# Minibinder design review: Ixodes salivary lipocalin

The target is a salivary lipocalin from Ixodes.

Target sequence: MFWQYILLVEAFIATDTLLAVARKDSEKRPEYNAWKFLKSFKSGYIKYQTYVDSVGCTEFLRKALNATDKSALYQVSFKVLADNTKETITLRFHEQITPNEYAVYNEDEEELYNSTVAYSDYSKCSIIQDSETPTNCKMFVNTGTSNRVIQECFKKFPDTCDSSRYDAFDLDICR

Starting binder sequence: GKKMTIREKQKELLKKGIKEIEETLKKFPLPERKKFLEIVKDYKKLLNKKGLQQDVLIQLIALQNKVKEKLKQ

Structure prediction before any mutation:
């Protein structure tokens, strides 16, 4: 009788271990894809972010796509908030070996920073996380996205992001 | 070999970008050079600070472009 219970418990534990391993294996696969995000993000802006930045009113216009190397060329416009000067630069975004990550390069092909796609619906809204400082997150909004959709996307920030939400595209400042 | 961290690479890019701006500014007349060198001084202070380098790097790229454009005038 006693040994019969031991065998049943051991079988139950082994089954739970296999389910836990399967869960971990599925968690290793990225839920979101950087190249798919880049293909979907022709133009847009940063609306909310989890930290105060020295720039704001950041807008993106995709100038080129390269499917061979999974890269996109963006014209990036922003305002330096200290003196209200507007600037425009060109940056190249490349999907990395980890498919939910992209790196950003200057025109001399020097890597500036790495980002992780934490959420994207591939049409209207994405949450982009700094790979080195994952508490720093930004909401990327496609041009033409309604305020209602932006408010729903607000709920998509993962728990790893800092809890603060700053308006980085205030129309009174960015106009 | 030894691999640099992202933060170490970002600091080296900041140093390199400042040096390239200063070299370009040598081609400017003194009054205009002085104006840009005051801006460069502020960027040099950031070499010693902790924090996110992303916003500094994109601003430095914009400064480089502005200096190059002004040289053509």
């Amino acid at each position: 009788m006693f040994w019969q219970y031991i065998l049943l418990v051991e079988a139950f534990i082994a089954t739970d271990t296999l389910l836990a391993v399967a869960r971990k294996d599925s968690e290793k696969r990225p839920e979101y894809n950087a190249w798919k995000f880049l293909k979907s993000f022709k133009s847009g802006y940063i609306k909310y972010q989890t930290y105060v930045d020295s720039v704001g009113c950041t807008e993106f216009l995709r100038k080129a796509l390269n499917a061979t190397d999974k890269s996109a060329l963006y014209q990036v416009s922003f305002k330096v908030l200290a003196d209200n000067t507007k600037e425009t630069i060109t940056l190249r975004f490349h999907e990395q070996i980890t498919p939910n990550e992209y790196a950003v390069y200057n025109e001399d092909e020097e890597e500036l920073y790495n980002s992780t796609v934490a959420y994207s619906d591939y049409s209207k809204c994405s949450i982009i996380q700094d790979s080195e400082t994952p508490t720093n997150c930004k909401m990327f909004v496609n041009t033409g996205t309604s305020n209602r959709v932006i408010q729903e996307c607000f709920k998509k920030f993962p728990d790893t992001c800092d809890s603060s939400r700053y308006d980085a595209f205030d129309l009174d400042i960015c106009r | 070999g030894k691999k640099m961290t992202i933060r170490e690479k970002q600091k080296e890019l900041l140093k390199k970008g400042i040096k390239e701006i200063e070299e370009t500014l040598k081609k400017f007349p003194l009054p205009e050079r002085k104006k840009f060198l005051e801006i460069v001084k502020d960027y040099k202070k950031l070499l010693n600070k902790k924090g996110l380098q992303q916003d500094v790097l994109i601003q430095l790229i914009a400064l480089q472009n502005k200096v190059k454009e002004k040289l053509k005038q």

Nothing here rests on measurement: every structure and every effect on binding is a computed prediction.

## Helix 3 and the target's strands

The I58W mutant probably binds the target better than the starting design. In helix 3 of the binder, I58 touches target F78 and I89. Tryptophan keeps both, extends to target T58, F60, V76, L91 and Y113, and hydrogen bonds to Y113, although binder I61 loses contact with target L112. The likely explanation is that a large aromatic ring fills a mostly hydrophobic pocket that isoleucine only partly occupies. This mutant becomes the baseline.

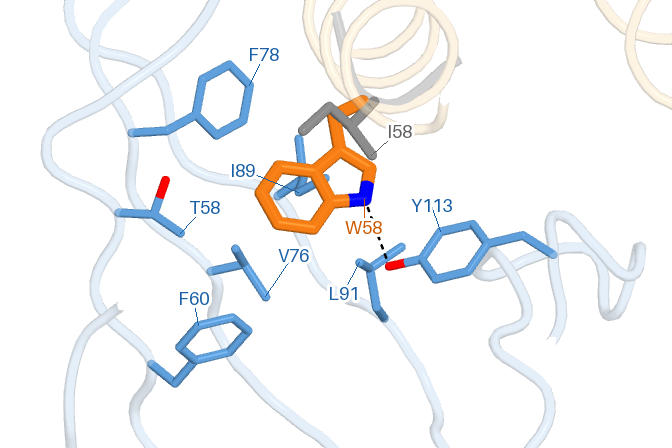
I58W among target T58, F60, V76, F78, I89, L91 and Y113, with the old side chain gray, the new one orange and target residues blue. Only one of the repeated predictions is pictured each time, with dashes for its possible hydrogen bonds; the text counts only contacts that most of the models share.

## Helix 1 and the rim of helix 3

Against the baseline, I6R is predicted to leave binding unchanged. In helix 1 of the binder, I6 lies against target E132. Arginine keeps that contact and adds a salt bridge to target D130. The charges are complementary, but an ion pair may only repay the cost of displacing water and ordering a long side chain. The mutation is not kept.

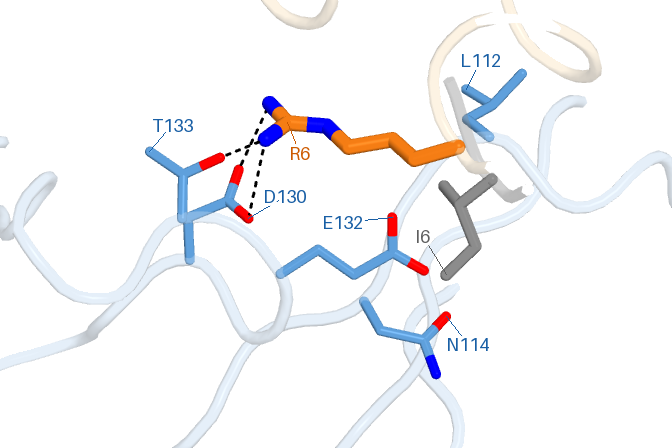
I6R near target D130, E132 and T133.

Q59L/A62S brings no predicted change in binding. Both positions are in binder helix 3. Q59 hydrogen bonds to target S54 and touches V55, F78 and V80, whereas leucine retains only V55 and V80. Serine at 62 stays against target E87, as alanine does, and adds a hydrogen bond to it. The loss and gain may cancel, or both may be minor. The baseline stands.

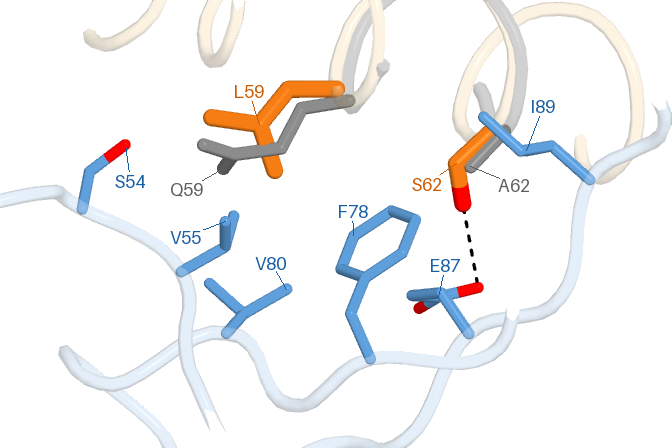
Q59L/A62S with target S54, V55, F78, V80 and E87.

## Away from the contact surface

Modeling suggests that with M4L/L30E/Y43F the binder gains affinity for the target. Binder positions 4 and 30 are in loops and 43 is in helix 2. None has a lasting target contact before or after, so the contacts do not explain the gain. An effect on the binder's own fold is possible, but no single mutation can be credited. All three enter the baseline.

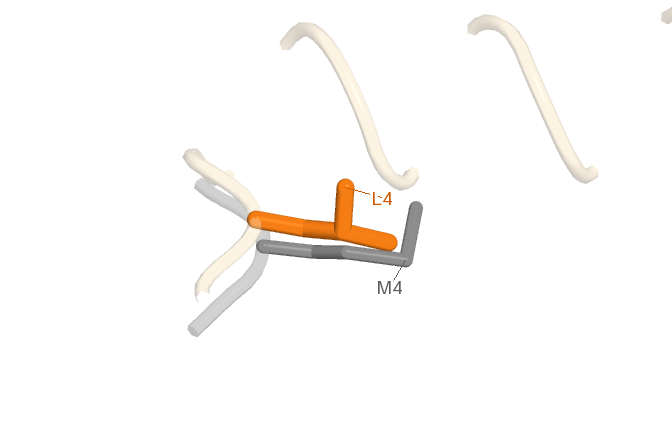
M4L, with no target residue close enough to be drawn.

## The acidic patch and the D53 loop

On this new baseline, the I6R mutant probably binds about equally well. Where isoleucine touches only target E132, arginine now forms salt bridges with E111 and E132 and rests against N114. Its partners differ from those in the earlier model, which suggests a mobile side chain over a broad acidic patch. I6 stays.

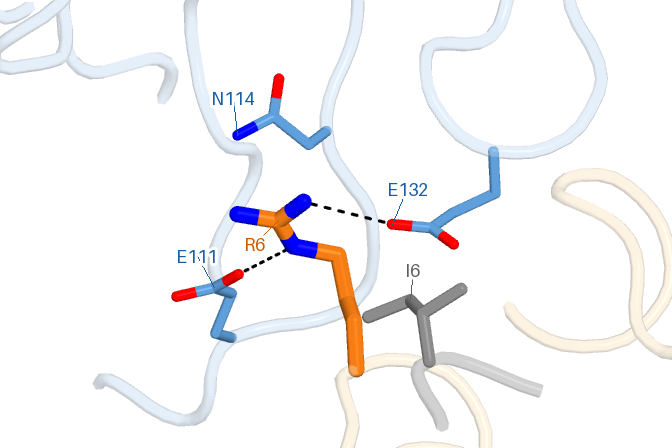
I6R beside target E111, N114 and E132.

D55H is predicted to make a poorer binder than the baseline. D55, in binder helix 3, sits against target D53 and V55 and hydrogen bonds to both the side chain and backbone of target S54, at the price of placing like charges together. Histidine removes that repulsion and hydrogen bonds to D53, but gives up the bonds to S54. Its bulkier ring may fit this loop too poorly to make up for them. The mutation is dropped.

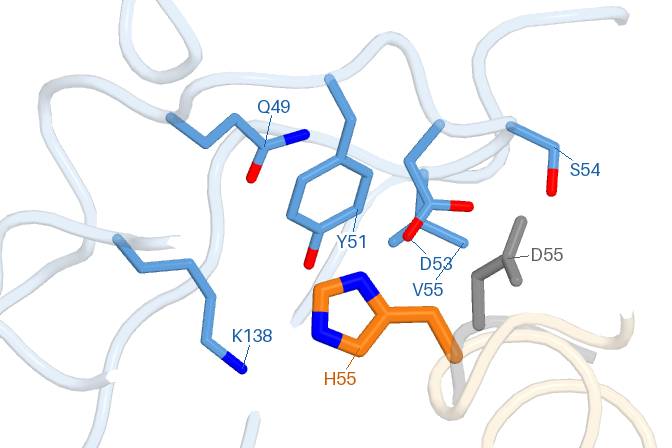
D55H near target Y51, D53, S54 and V55.

For I6K, the prediction is no change in binding. Lysine preserves isoleucine's contact with target E132 and adds a salt bridge to E111, while binder Q54 picks up a hydrogen bond to target D130. As with arginine, a positive charge here appears insufficient on its own. The baseline is unchanged.

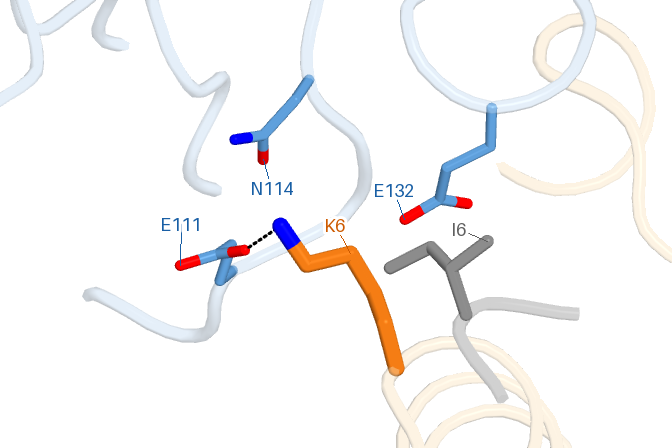
I6K beside target E111, N114 and E132.

## The pocket and its surroundings

With D55A/W58F, the modeled binder retains its affinity. Alanine at 55 sheds both the repulsion with target D53 and the bonds to S54, touching only V55. Phenylalanine at 58 still meets target V76, F78, I89, L91 and Y113, but loses tryptophan's contact with T58 and its hydrogen bond to Y113. Elsewhere, binder Q54 bonds to target D130, and binder I61 leaves target N106. The smaller ring seems workable, though one mutation could be masking the other. Neither is kept.

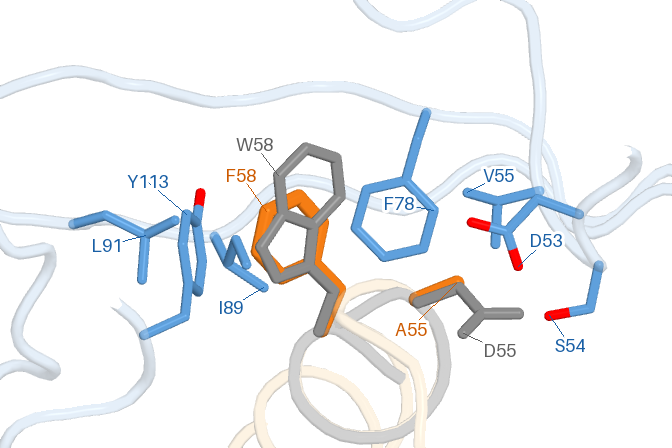
D55A/W58F with target D53, S54, V55, F78, I89, L91 and Y113.

The K9Q mutant probably binds about as well as the baseline. K9, in binder helix 1, has no persistent target contact, and glutamine adds a hydrogen bond to the backbone of target E111. A peripheral bond like this may be worth little more than the bond to water it replaces. K9 stays.

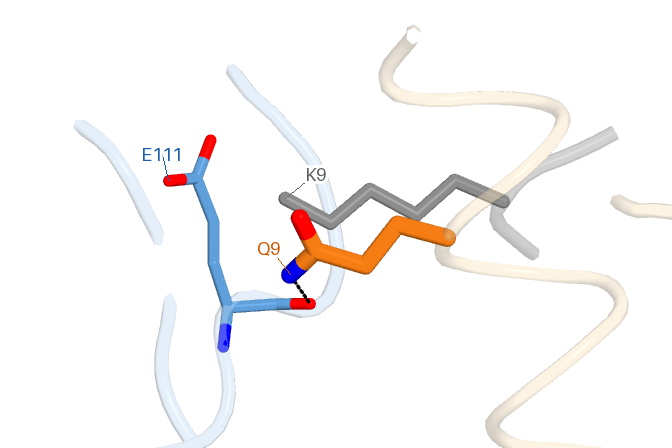
K9Q next to target E111.

I6R/Q54I is predicted to leave the binder's affinity where it is. Arginine at 6 extends the contact with target E132 to Y113 and N114, this time without a salt bridge. In binder helix 3, Q54 both touches and hydrogen bonds to target Y113, and isoleucine keeps only the packing. Binder I61 also loses target N106. The hydrogen bond from Q54 looks dispensable in this setting, but the pair is not adopted.

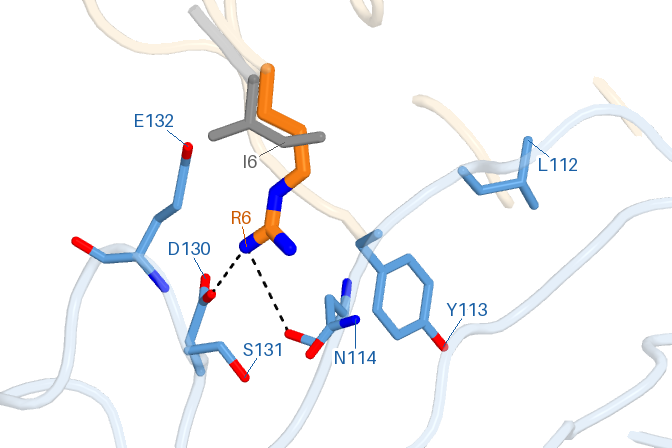
I6R near target Y113, N114 and E132.

A62L yields no predicted change in binding. Alanine in binder helix 3 touches target E87, and leucine reaches F78 as well. Elsewhere, binder K9 forms a salt bridge with target E111, binder K50 meets target S54, and binder Q54 bonds to target D130. Together with the serine mutant, this suggests a tolerant position where extra contact earns little. A62 stays.

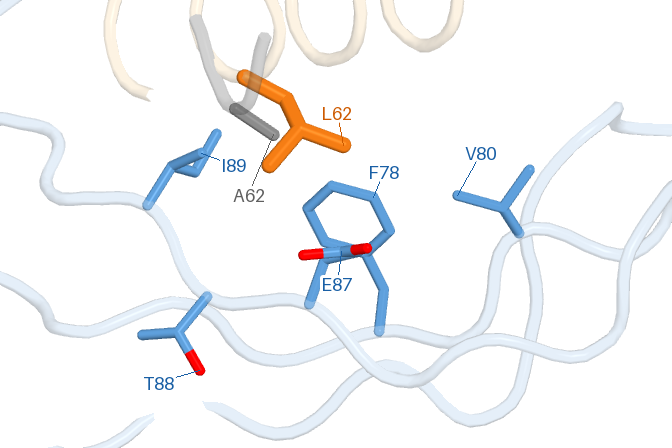
A62L near target F78, V80 and E87.

## Positions facing target acids

Modeling suggests that I6R/D55A raises the binder's affinity. Arginine goes beyond isoleucine's contact with target E132, forming salt bridges with E111 and E132 and touching N114. Alanine gives up the bonds to target S54 and the unfavorable approach to D53, keeping contact with V55. Binder W58 now reaches target V55 too.

I6R alone is neutral on this same baseline, so D55A seems necessary for the gain, though it is never tested alone. Plausibly it removes a repelling charge without the bulk of histidine. The neutral D55A/W58F result could then mean that phenylalanine costs something, or that A55 needs R6. Both mutations join the baseline.

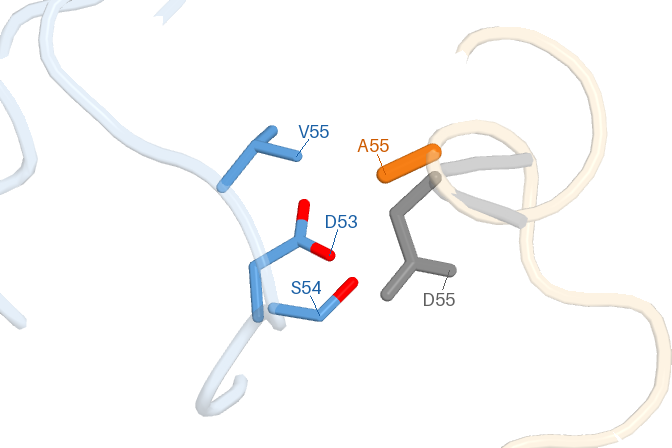
D55A beside target D53, S54 and V55.

## A binder loop and helix 2

The F28V mutant probably binds the target about equally well. Position 28 lies in a binder loop, and neither side chain keeps a contact with the target, consistent with the lack of effect. F28 stays.

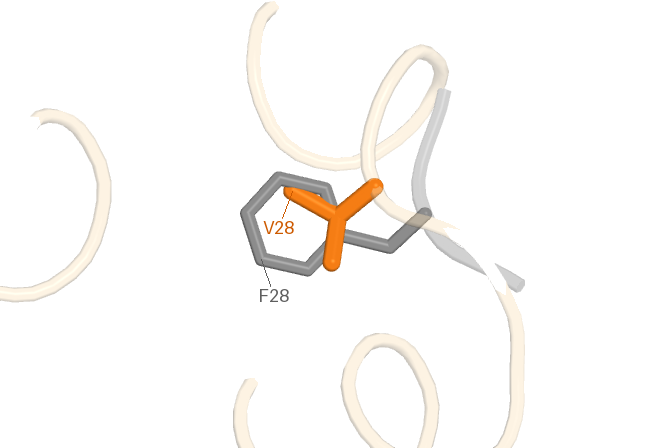
F28V, with no target residue near enough to be shown.

Against the baseline, I39K is predicted to give a better binder. Neither isoleucine nor lysine at this position in binder helix 2 holds a target contact. The new contacts arise elsewhere: binder R7 with target E132, binder K50 with target S54, and a hydrogen bond from binder Q54 to target S115. A small shift in how the helices sit could be responsible, as could added positive charge near an acidic surface, but no direct contact explains it. I39K enters the baseline.

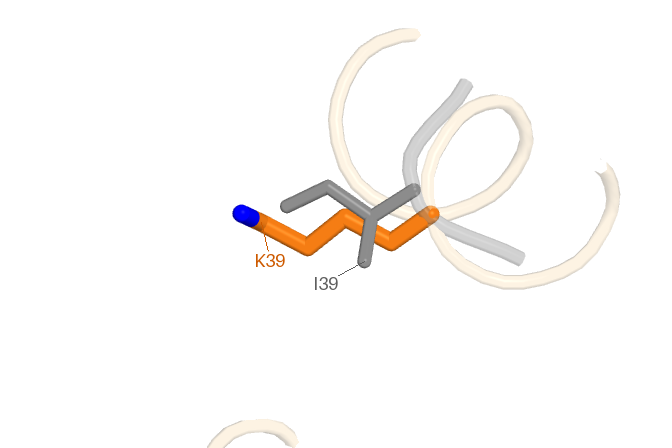
I39K, with no target residue within drawing range.

## Around target D130 to K138

R7G makes a worse binder in the prediction. R7, in binder helix 1, lies against target E132 and hydrogen bonds to T133, and glycine does neither. The binder also loses contacts from K50 to target S54, Q54 to target S115 and I61 to target L112. It gains hydrogen bonds from Q53 to the target V52 backbone and Q54 to target D130, plus a contact from W58 to target V76. Both the missing side chain and glycine's tendency to loosen helices may contribute. R7 stays.

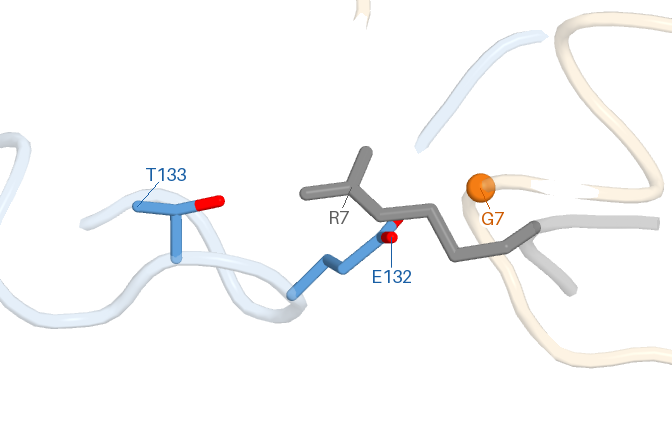
R7G beside target E132 and T133.

With Q54K, the modeled binder loses affinity. Binder Q54 now rests on target Y113 and hydrogen bonds to S115 and K138. Lysine keeps Y113 and S115 and forms a salt bridge with target D130, but loses K138. Contacts from binder R7, K50 and Q53 to target E132, S54 and Y51, respectively, also disappear, while binder W58 gains target V76. Since uncharged isoleucine is tolerated in the earlier double mutant, a positive charge near target K138 is a likelier cause than the lost hydrogen bond alone. Q54 stays.

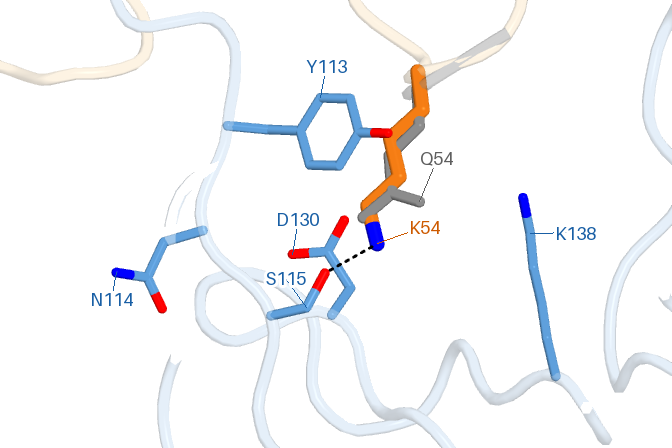
Q54K among target Y113, S115, D130 and K138.

## The complex and what the target wants

The best design overall is the baseline reached with I39K. It carries M4L/I6R/L30E/I39K/Y43F/D55A/I58W and is predicted to bind far better than the start, with an interface modeled at high confidence.

Final binder sequence: GKKLTRREKQKELLKKGIKEIEETLKKFPEPERKKFLEKVKDFKKLLNKKGLQQAVLWQLIALQNKVKEKLKQ

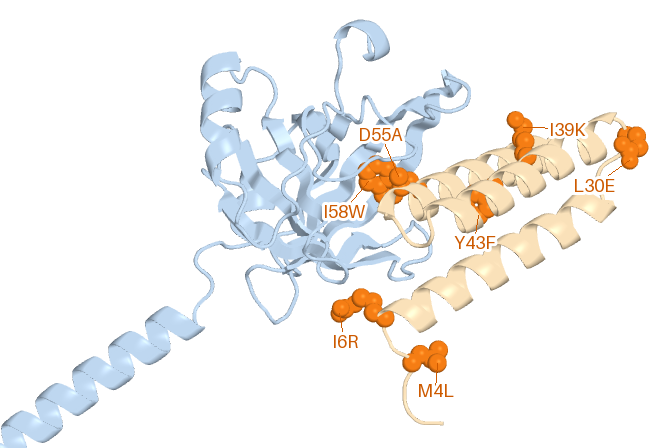
The whole final complex, with the target pale blue, the binder pale orange and side chains that differ from the start as orange spheres.

The predictions favor a large aromatic at binder position 58, with tryptophan best supported, filling the pocket formed by target F78, I89, L91 and Y113. Binder L13, L57 and I61 extend the hydrophobic contact over target L112. Along with binder Q10, which bonds to the L112 backbone, and binder K16 and K66, which pair with target E110 and E87, they are never mutated, so their importance is inferred from structure alone.

Facing target D53, the models prefer a small, uncharged residue at binder 55, a benefit seen with R6 and W58 present. They favor keeping binder R7 against target E132 and T133, and an uncharged side chain such as glutamine at 54. Binder positions 9, 59 and 62 appear tolerant, while changes away from the target, such as K39, can help.

The predictions argue against histidine at 55, lysine at 54 and glycine at 7, and against assuming that an added salt bridge will by itself strengthen binding.